The binder, a nanobody, covered a largely hydrophobic surface of a GIY-YIG domain-containing protein, made up of one face of a helix, a neighbouring strand with its loops, and the C-terminal tail. The structures and binding effects described here may be plausible, but all were computed and none measured.

Target sequence: MNSGIAQPGKAEPQWYLYLLECQRGTYTGITNNLAKRYQAHCTGKGARYTRANPPIALLGAEPFEDRAAASRAEYQLKQQTPSQKRRWAKQWPIQLDAH

Starting nanobody: QVQLVESGGGLVQAGGSLRLSCAASGFTISSYNTGWYRQAPGKEREFVAAILWVGGKTYYADSVKGRFTISRDNAKNTVYLQMNSLKPEDTAVYYCAVVIYNPSRPGGIRTYWGQGTQVTVSS

Backbone model:
């Protein structure tokens, strides 16, 4: 019988700070399910802003351990200019984890 | 495999027209939003035009409104960019892109880009 403490797999980030490109400007948000949230924005069920200004692209998303960390980062990112937000997004490209 | 292949670029004089094609494989073009972007030397990639899968609504950057038209042909699984009244400042590599997502996976989302097609507008 092994008496050692079980080694949980390292938790994947559960929250994302993301930036959408819309026709007029960008939209910043956080979510724990990026694919589902993006779909919601595309179908008018995401946010008032994106219902009126649907997303055209997902520019980037930064992973975080929890919602509190993502929320703090969201606040900071929302203070940035559109140009600065786009520069931030380039550091965090999105990849589909498909097999 | 998801692939996007742009074609139709070339050299054209100011005032001329070109039609770019973005042939898609590995997904159905009418099920996702598709966009055109461009990048001139030494500049950041910028949005040009998009066509949304819901309703086929189209959007354009201010710099190309009235001159460029995005469309799609679902039978050919292809998105087009008709570019009229071309200006030297339209010179760039043009890319098409699509965001594909799987709502059943929290991080299952990815942007796919084509390799680009060069458009050069001489004065």

Residues are numbered sequentially along each chain, not by an antibody scheme. In the starting model, CDR3 lay against the target's helix (L34, A35, Y38, Q39), strand (A57, L58) and tail (Q95, L96, H99). CDR2 and framework residue F47 covered target Q23, P54 and I56, and N33 of CDR1 hydrogen-bonded to the backbone of target P55. Each step made one or more replacements in the best design so far and was compared with it. All replacements refer to the binder.

The first step, R110Y/Y112N in CDR3, was predicted to be damaging. R110 had rested against target Q95 and L96, while Y112 only grazed L96. The variant could not be placed on the target with confidence, so there were no new contacts to examine. A rigid ring may follow the tail less easily than arginine's flexible chain, but either replacement could have been responsible.

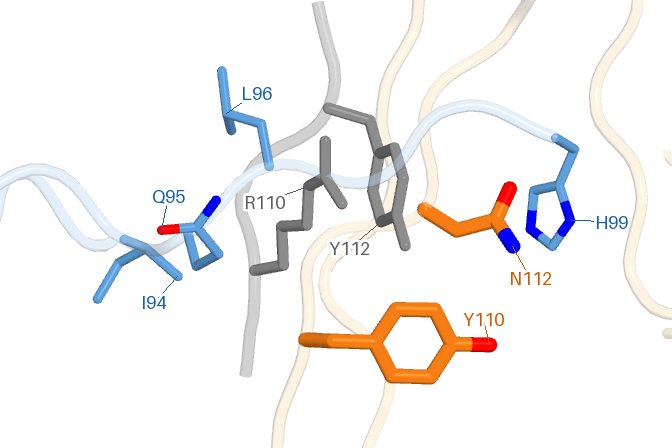
R110Y/Y112N near target I94, Q95, L96 and H99, with old side chains in gray, new ones in orange and target residues in blue. Throughout, dashed lines are the polar contacts of just the one model drawn; the discussion ignores those that don't recur across predictions.

With P106V, also in CDR3, predicted affinity decreased. The proline had lain against target N33 and made a backbone-to-backbone hydrogen bond with target L34, whereas the valine variant had no reliable binding pose. Proline restricts the backbone, so it may have held the loop in the shape that this bond required.

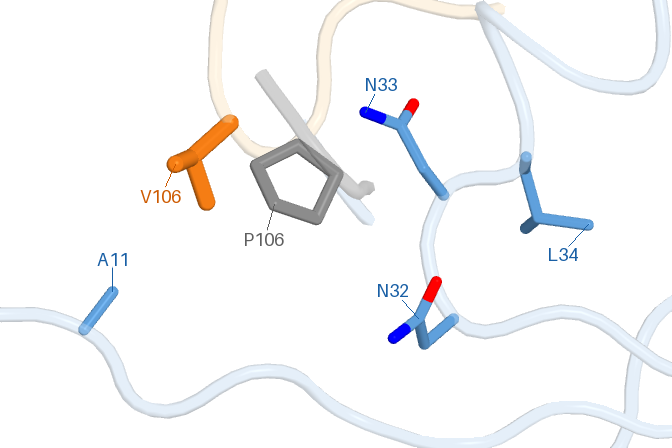
P106V beside target N32, N33 and L34.

Y59L/I109L was predicted to be damaging. Y59 in CDR2 had covered target Q23 and P54, and I109 in CDR3 had nestled among target L34, A35, Y38 and L58. Both positions stayed hydrophobic but changed shape, and the modelled complex became uncertain. This step alone could not separate their effects.

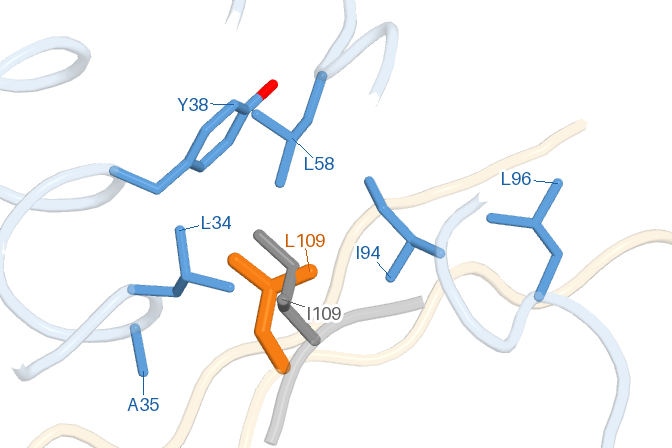
I109L among target L34, A35, Y38 and L58.

Predicted affinity decreased with G108N/R110P in CDR3. G108 had only brushed target A35 and D97, and R110 had lain along target Q95 and L96. No dependable pose emerged. Removing a glycine and adding a proline both limit the shapes a backbone can take, which may have distorted the loop.

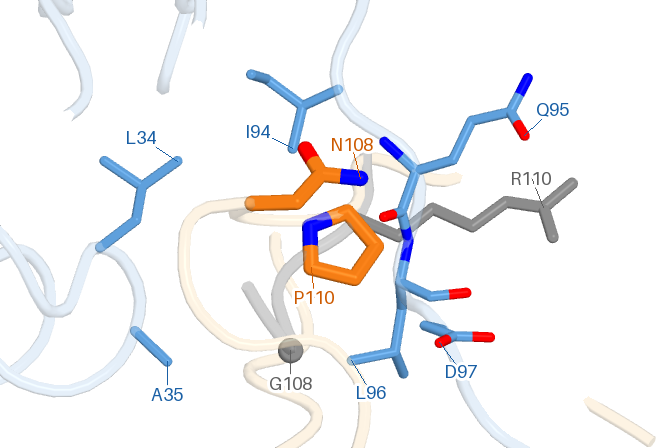
G108N/R110P overlaid on the earlier pose, near target A35, Q95, L96 and D97.

The CDR3 pair V99T/I109V was predicted to be advantageous. V99 had made nonpolar contact with target Y38, A57 and L58. Threonine, similar in shape but carrying a hydroxyl, stayed against Y38 and hydrogen-bonded to the backbone of L58. The shorter V109 kept target L34, A35 and L58 but no longer reached Y38.

Elsewhere, binder V2, Y37 and R110 gained contact with target H99, E21 and I94, respectively. Binder E44 lost its salt bridge to target K90, and binder Y101 and P106 drew away from target A35 and N33. The new hydrogen bond was a plausible source of the gain, although neither replacement was tried alone. This variant became the best design so far.

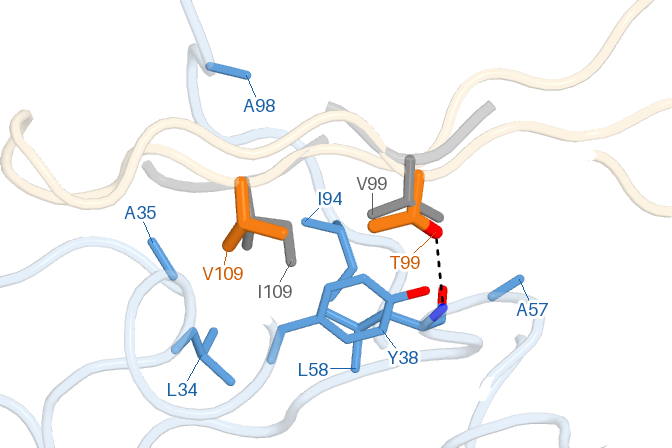
V99T/I109V with target L34, A35, Y38, A57 and L58.

G35K/L52N lowered predicted affinity sharply. G35 in CDR1 had sat just within reach of target I56, and L52 in CDR2 had leaned on target P54. The variant found no convincing position on the target. A long, charged lysine may have been hard to fit beside I56, and asparagine offered a poorer nonpolar partner for the proline ring.

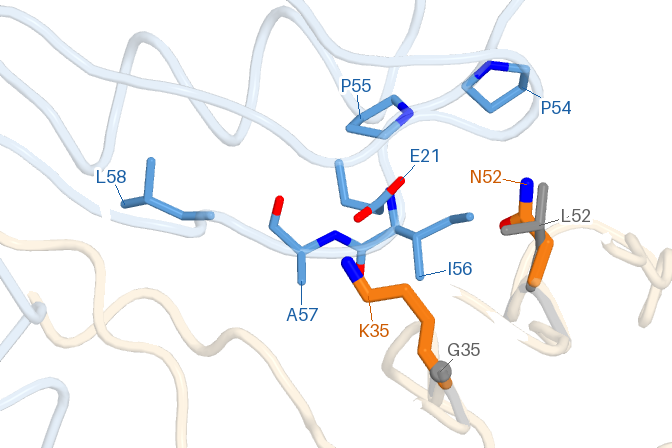
G35K/L52N overlaid on the earlier pose, near target P54, P55 and I56.

I100E/R110I in CDR3 was predicted to be severely damaging. I100 had touched target A98, and R110 had touched target I94. The replacements put an acid at a nonpolar contact and removed a positive charge beside the tail. With no trustworthy model of the complex, the cause remained open.

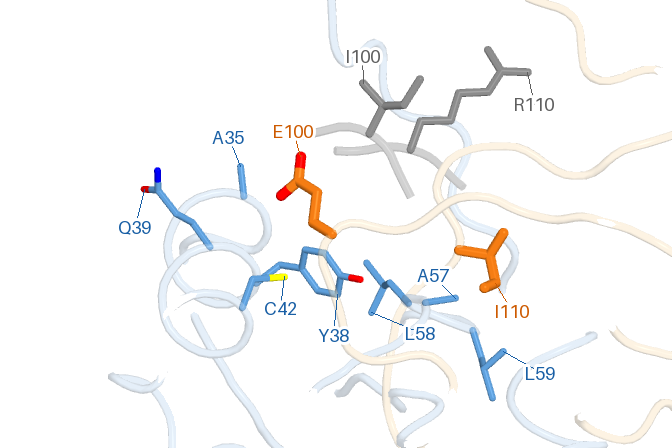
I100E/R110I overlaid on the earlier pose, with target A35, Y38, Q39 and L58.

On its own, G35W in CDR1 caused a large decrease in predicted affinity. Glycine had made only glancing contact with target I56, and the tryptophan variant could not be positioned reliably. That light contact evidently did not signal a cavity to fill: the bulky ring probably crowded the target strand or the binder's own neighbouring residues.

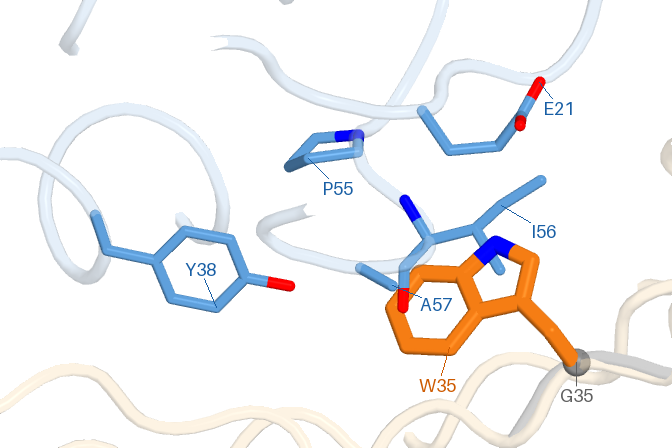
G35W overlaid on the earlier pose, near target P55, I56 and A57.

Predicted affinity decreased with I100R/P103Q in CDR3. R100 made no lasting contact with the target, where isoleucine had touched A98. P103 had spanned target A35, K36 and Q39, while glutamine met only Q39, though it added a hydrogen bond there. Binder Y101 and P106 made additional contacts around the start of the helix, and V2 left target H99. The new polar bonds apparently did not make up for the lost packing or proline's rigidity.

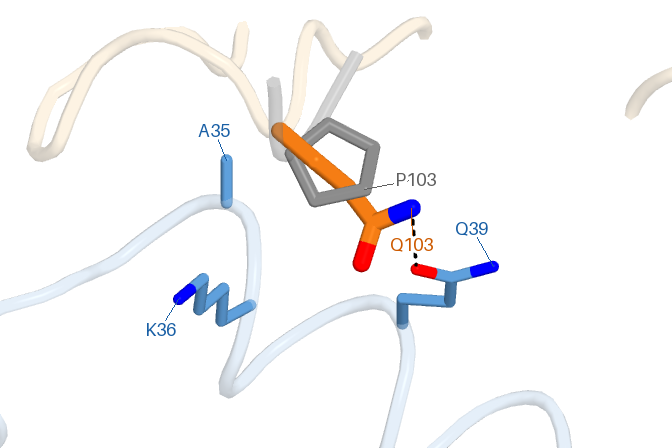
P103Q facing target A35, K36 and Q39.

Y101W in CDR3 was predicted to be damaging. Tyrosine had lain against target Y38 and Q39, and tryptophan extended this to A35 and C42. Binder P106 also gained contacts, but P103 lost target K36 and Q39, and V2 lost target H99. The larger ring seemed to win its extra surface by displacing its neighbour from the helix.

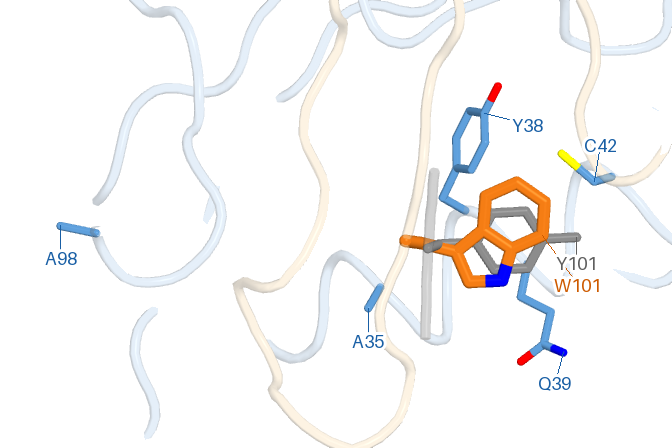
Y101W against target A35, Y38, Q39 and C42.

For G35V/N102L, predicted affinity decreased steeply. G35 in CDR1 had skimmed target I56, and N102 in CDR3 had skimmed target A35 and A98. The variant gave no credible pose. Together with the lysine and tryptophan results, this suggested little room for a side chain at binder position 35, although N102L may have contributed.

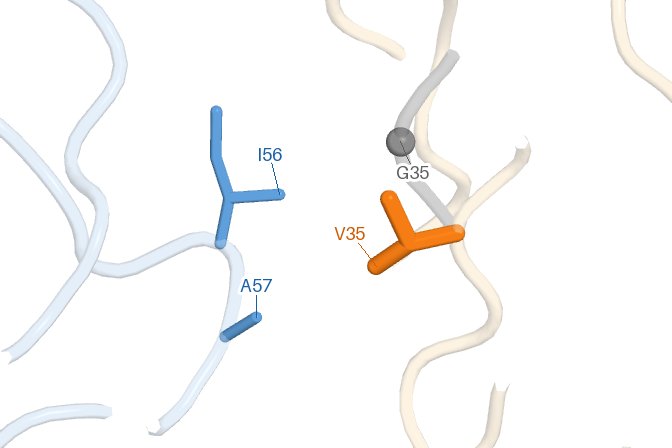
G35V next to target I56 and A57.

N33V in CDR1 was predicted to be damaging. Asparagine had hydrogen-bonded to the backbone of target P55. Valine, unable to do so, rested on target I56 instead, and binder V2 lost target H99. The nonpolar contact appeared to be a poor exchange for a bond to the target's backbone.

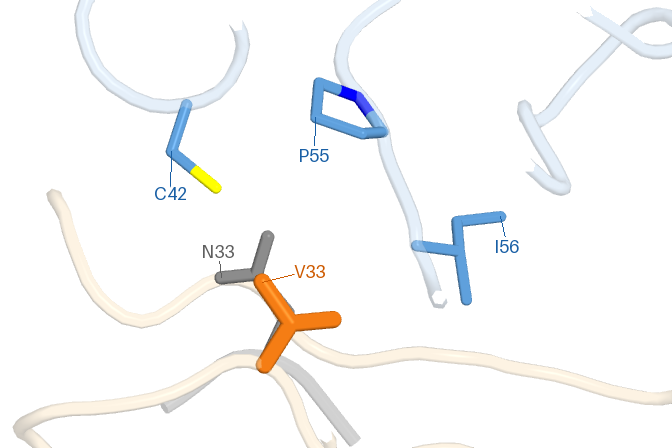
N33V near target C42, P55 and I56.

Predicted affinity also decreased with N33T/R105F. Like valine, threonine touched target I56 without bonding to P55, despite its hydroxyl. In CDR3, R105 had lain against target H99 and hydrogen-bonded to its backbone, whereas phenylalanine found no stable partner. The binder shifted, with P103 leaving target K36 and Q39 and V2 leaving H99. Either lost hydrogen bond could have mattered.

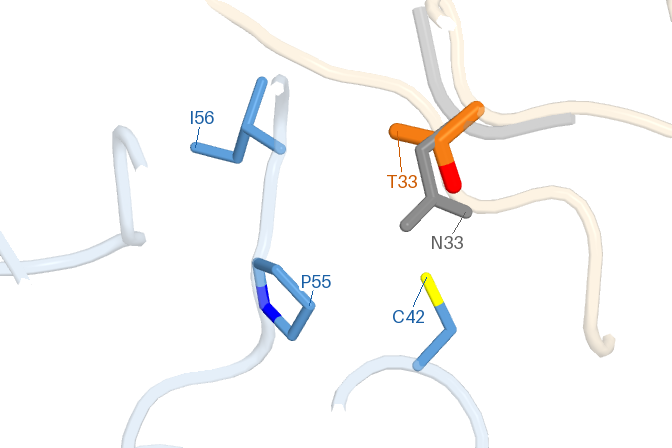
N33T near target C42, P55 and I56.

Y59L alone, in CDR2, increased predicted affinity. Tyrosine had covered target Q23 and P54, while leucine kept Q23 and traded P54 for I56. The nearby framework also engaged: F47 met target Q23, the backbone of Y60 hydrogen-bonded to Q23, and D62 formed a salt bridge with target R24. The smaller side chain probably let this region settle closer.

The gain came despite binder V2 losing target H99, P103 losing target K36, and R105 losing its hydrogen bond to H99. It cast suspicion on I109L in the earlier Y59L/I109L pair, though that step had begun from a different design. Y59L joined V99T/I109V in the best design so far.

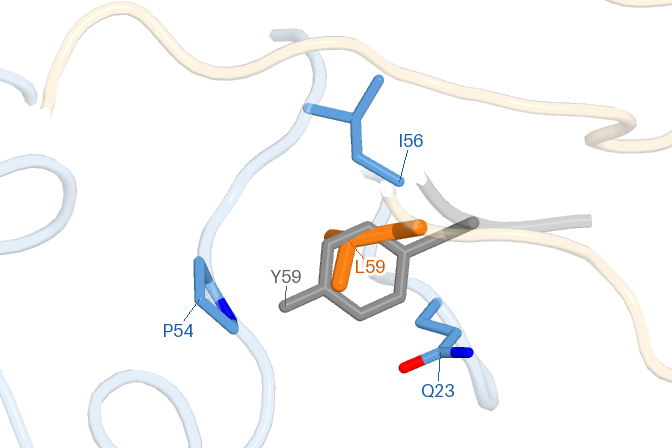
Y59L with target Q23, P54 and I56.

N33I/R110V was predicted to be strongly damaging. N33 in CDR1 had supplied the bond to target P55, and R110 in CDR3 had lain along target I94 and Q95. The resulting pose was too uncertain to interpret. Isoleucine's side chain could not have made that bond, consistent with the other replacements of N33, but the loss of arginine may have added to the cost.

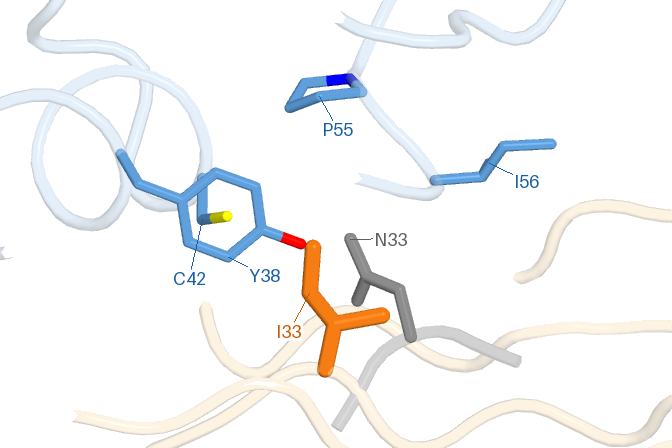
N33I near target Y38, C42, P55 and I56.

Predicted affinity increased with G107A/V109I in CDR3. G107 had made only faint contact with target Y16, L34 and Q95, whereas alanine's methyl group settled against target L96. V109 had touched target L34, L58 and I94; the restored isoleucine gave up I94 but regained A35 and Y38. Binder R105 also recovered its hydrogen bond to the backbone of target H99. Fuller hydrophobic packing was a likely explanation, though the credit could not be divided. Both replacements were kept.

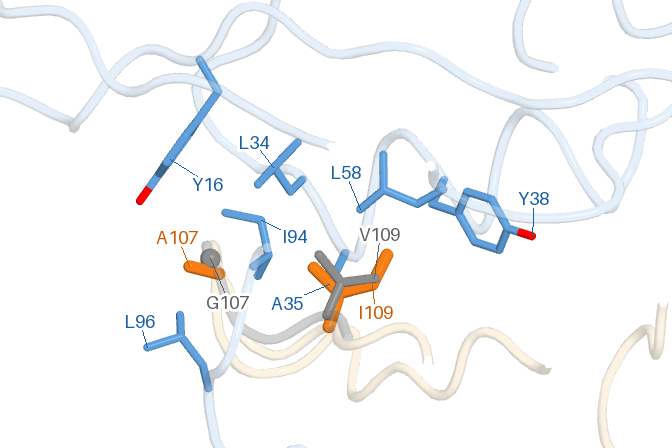
G107A/V109I among target L34, A35, Y38, L58 and L96.

This variant was the best overall. With position 109 back to isoleucine, it differed from the start by Y59L/V99T/G107A. Its predicted affinity was far higher than the starting design's, and its modelled interface was moderately confident.

Final nanobody: QVQLVESGGGLVQAGGSLRLSCAASGFTISSYNTGWYRQAPGKEREFVAAILWVGGKTLYADSVKGRFTISRDNAKNTVYLQMNSLKPEDTAVYYCAVTIYNPSRPAGIRTYWGQGTQVTVSS

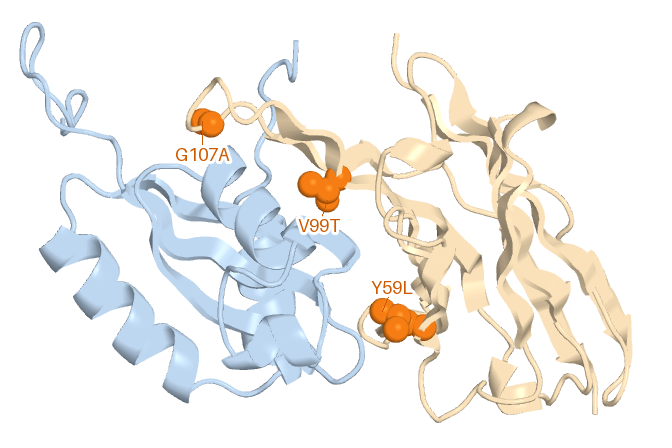
The whole final complex, with the target in pale blue, the binder in pale orange and side chains that differ from the start as orange spheres.

Overall, the predictions favored a binder that combined closely fitted hydrophobic side chains with hydrogen bonds to the target's backbone. The preferred designs had asparagine at 33 to bond with target P55, and threonines at 99 and 111 to bond with target L58. Along the target helix they had tyrosine at 101, proline at 106 and, less certainly, proline at 103. Isoleucine at 109 fitted among target L34, A35, Y38 and L58, and alanine at 107 met target L96. Leucine at 59, alongside F47, suited target Q23 and I56, with binder D62 paired to target R24.

The predictions argued against adding bulk at binder position 35, enlarging Y101 to tryptophan, or exchanging N33 for a β-branched residue. They also favored keeping I100, R105 and R110 against the target's tail, although those residues were only ever replaced together with others.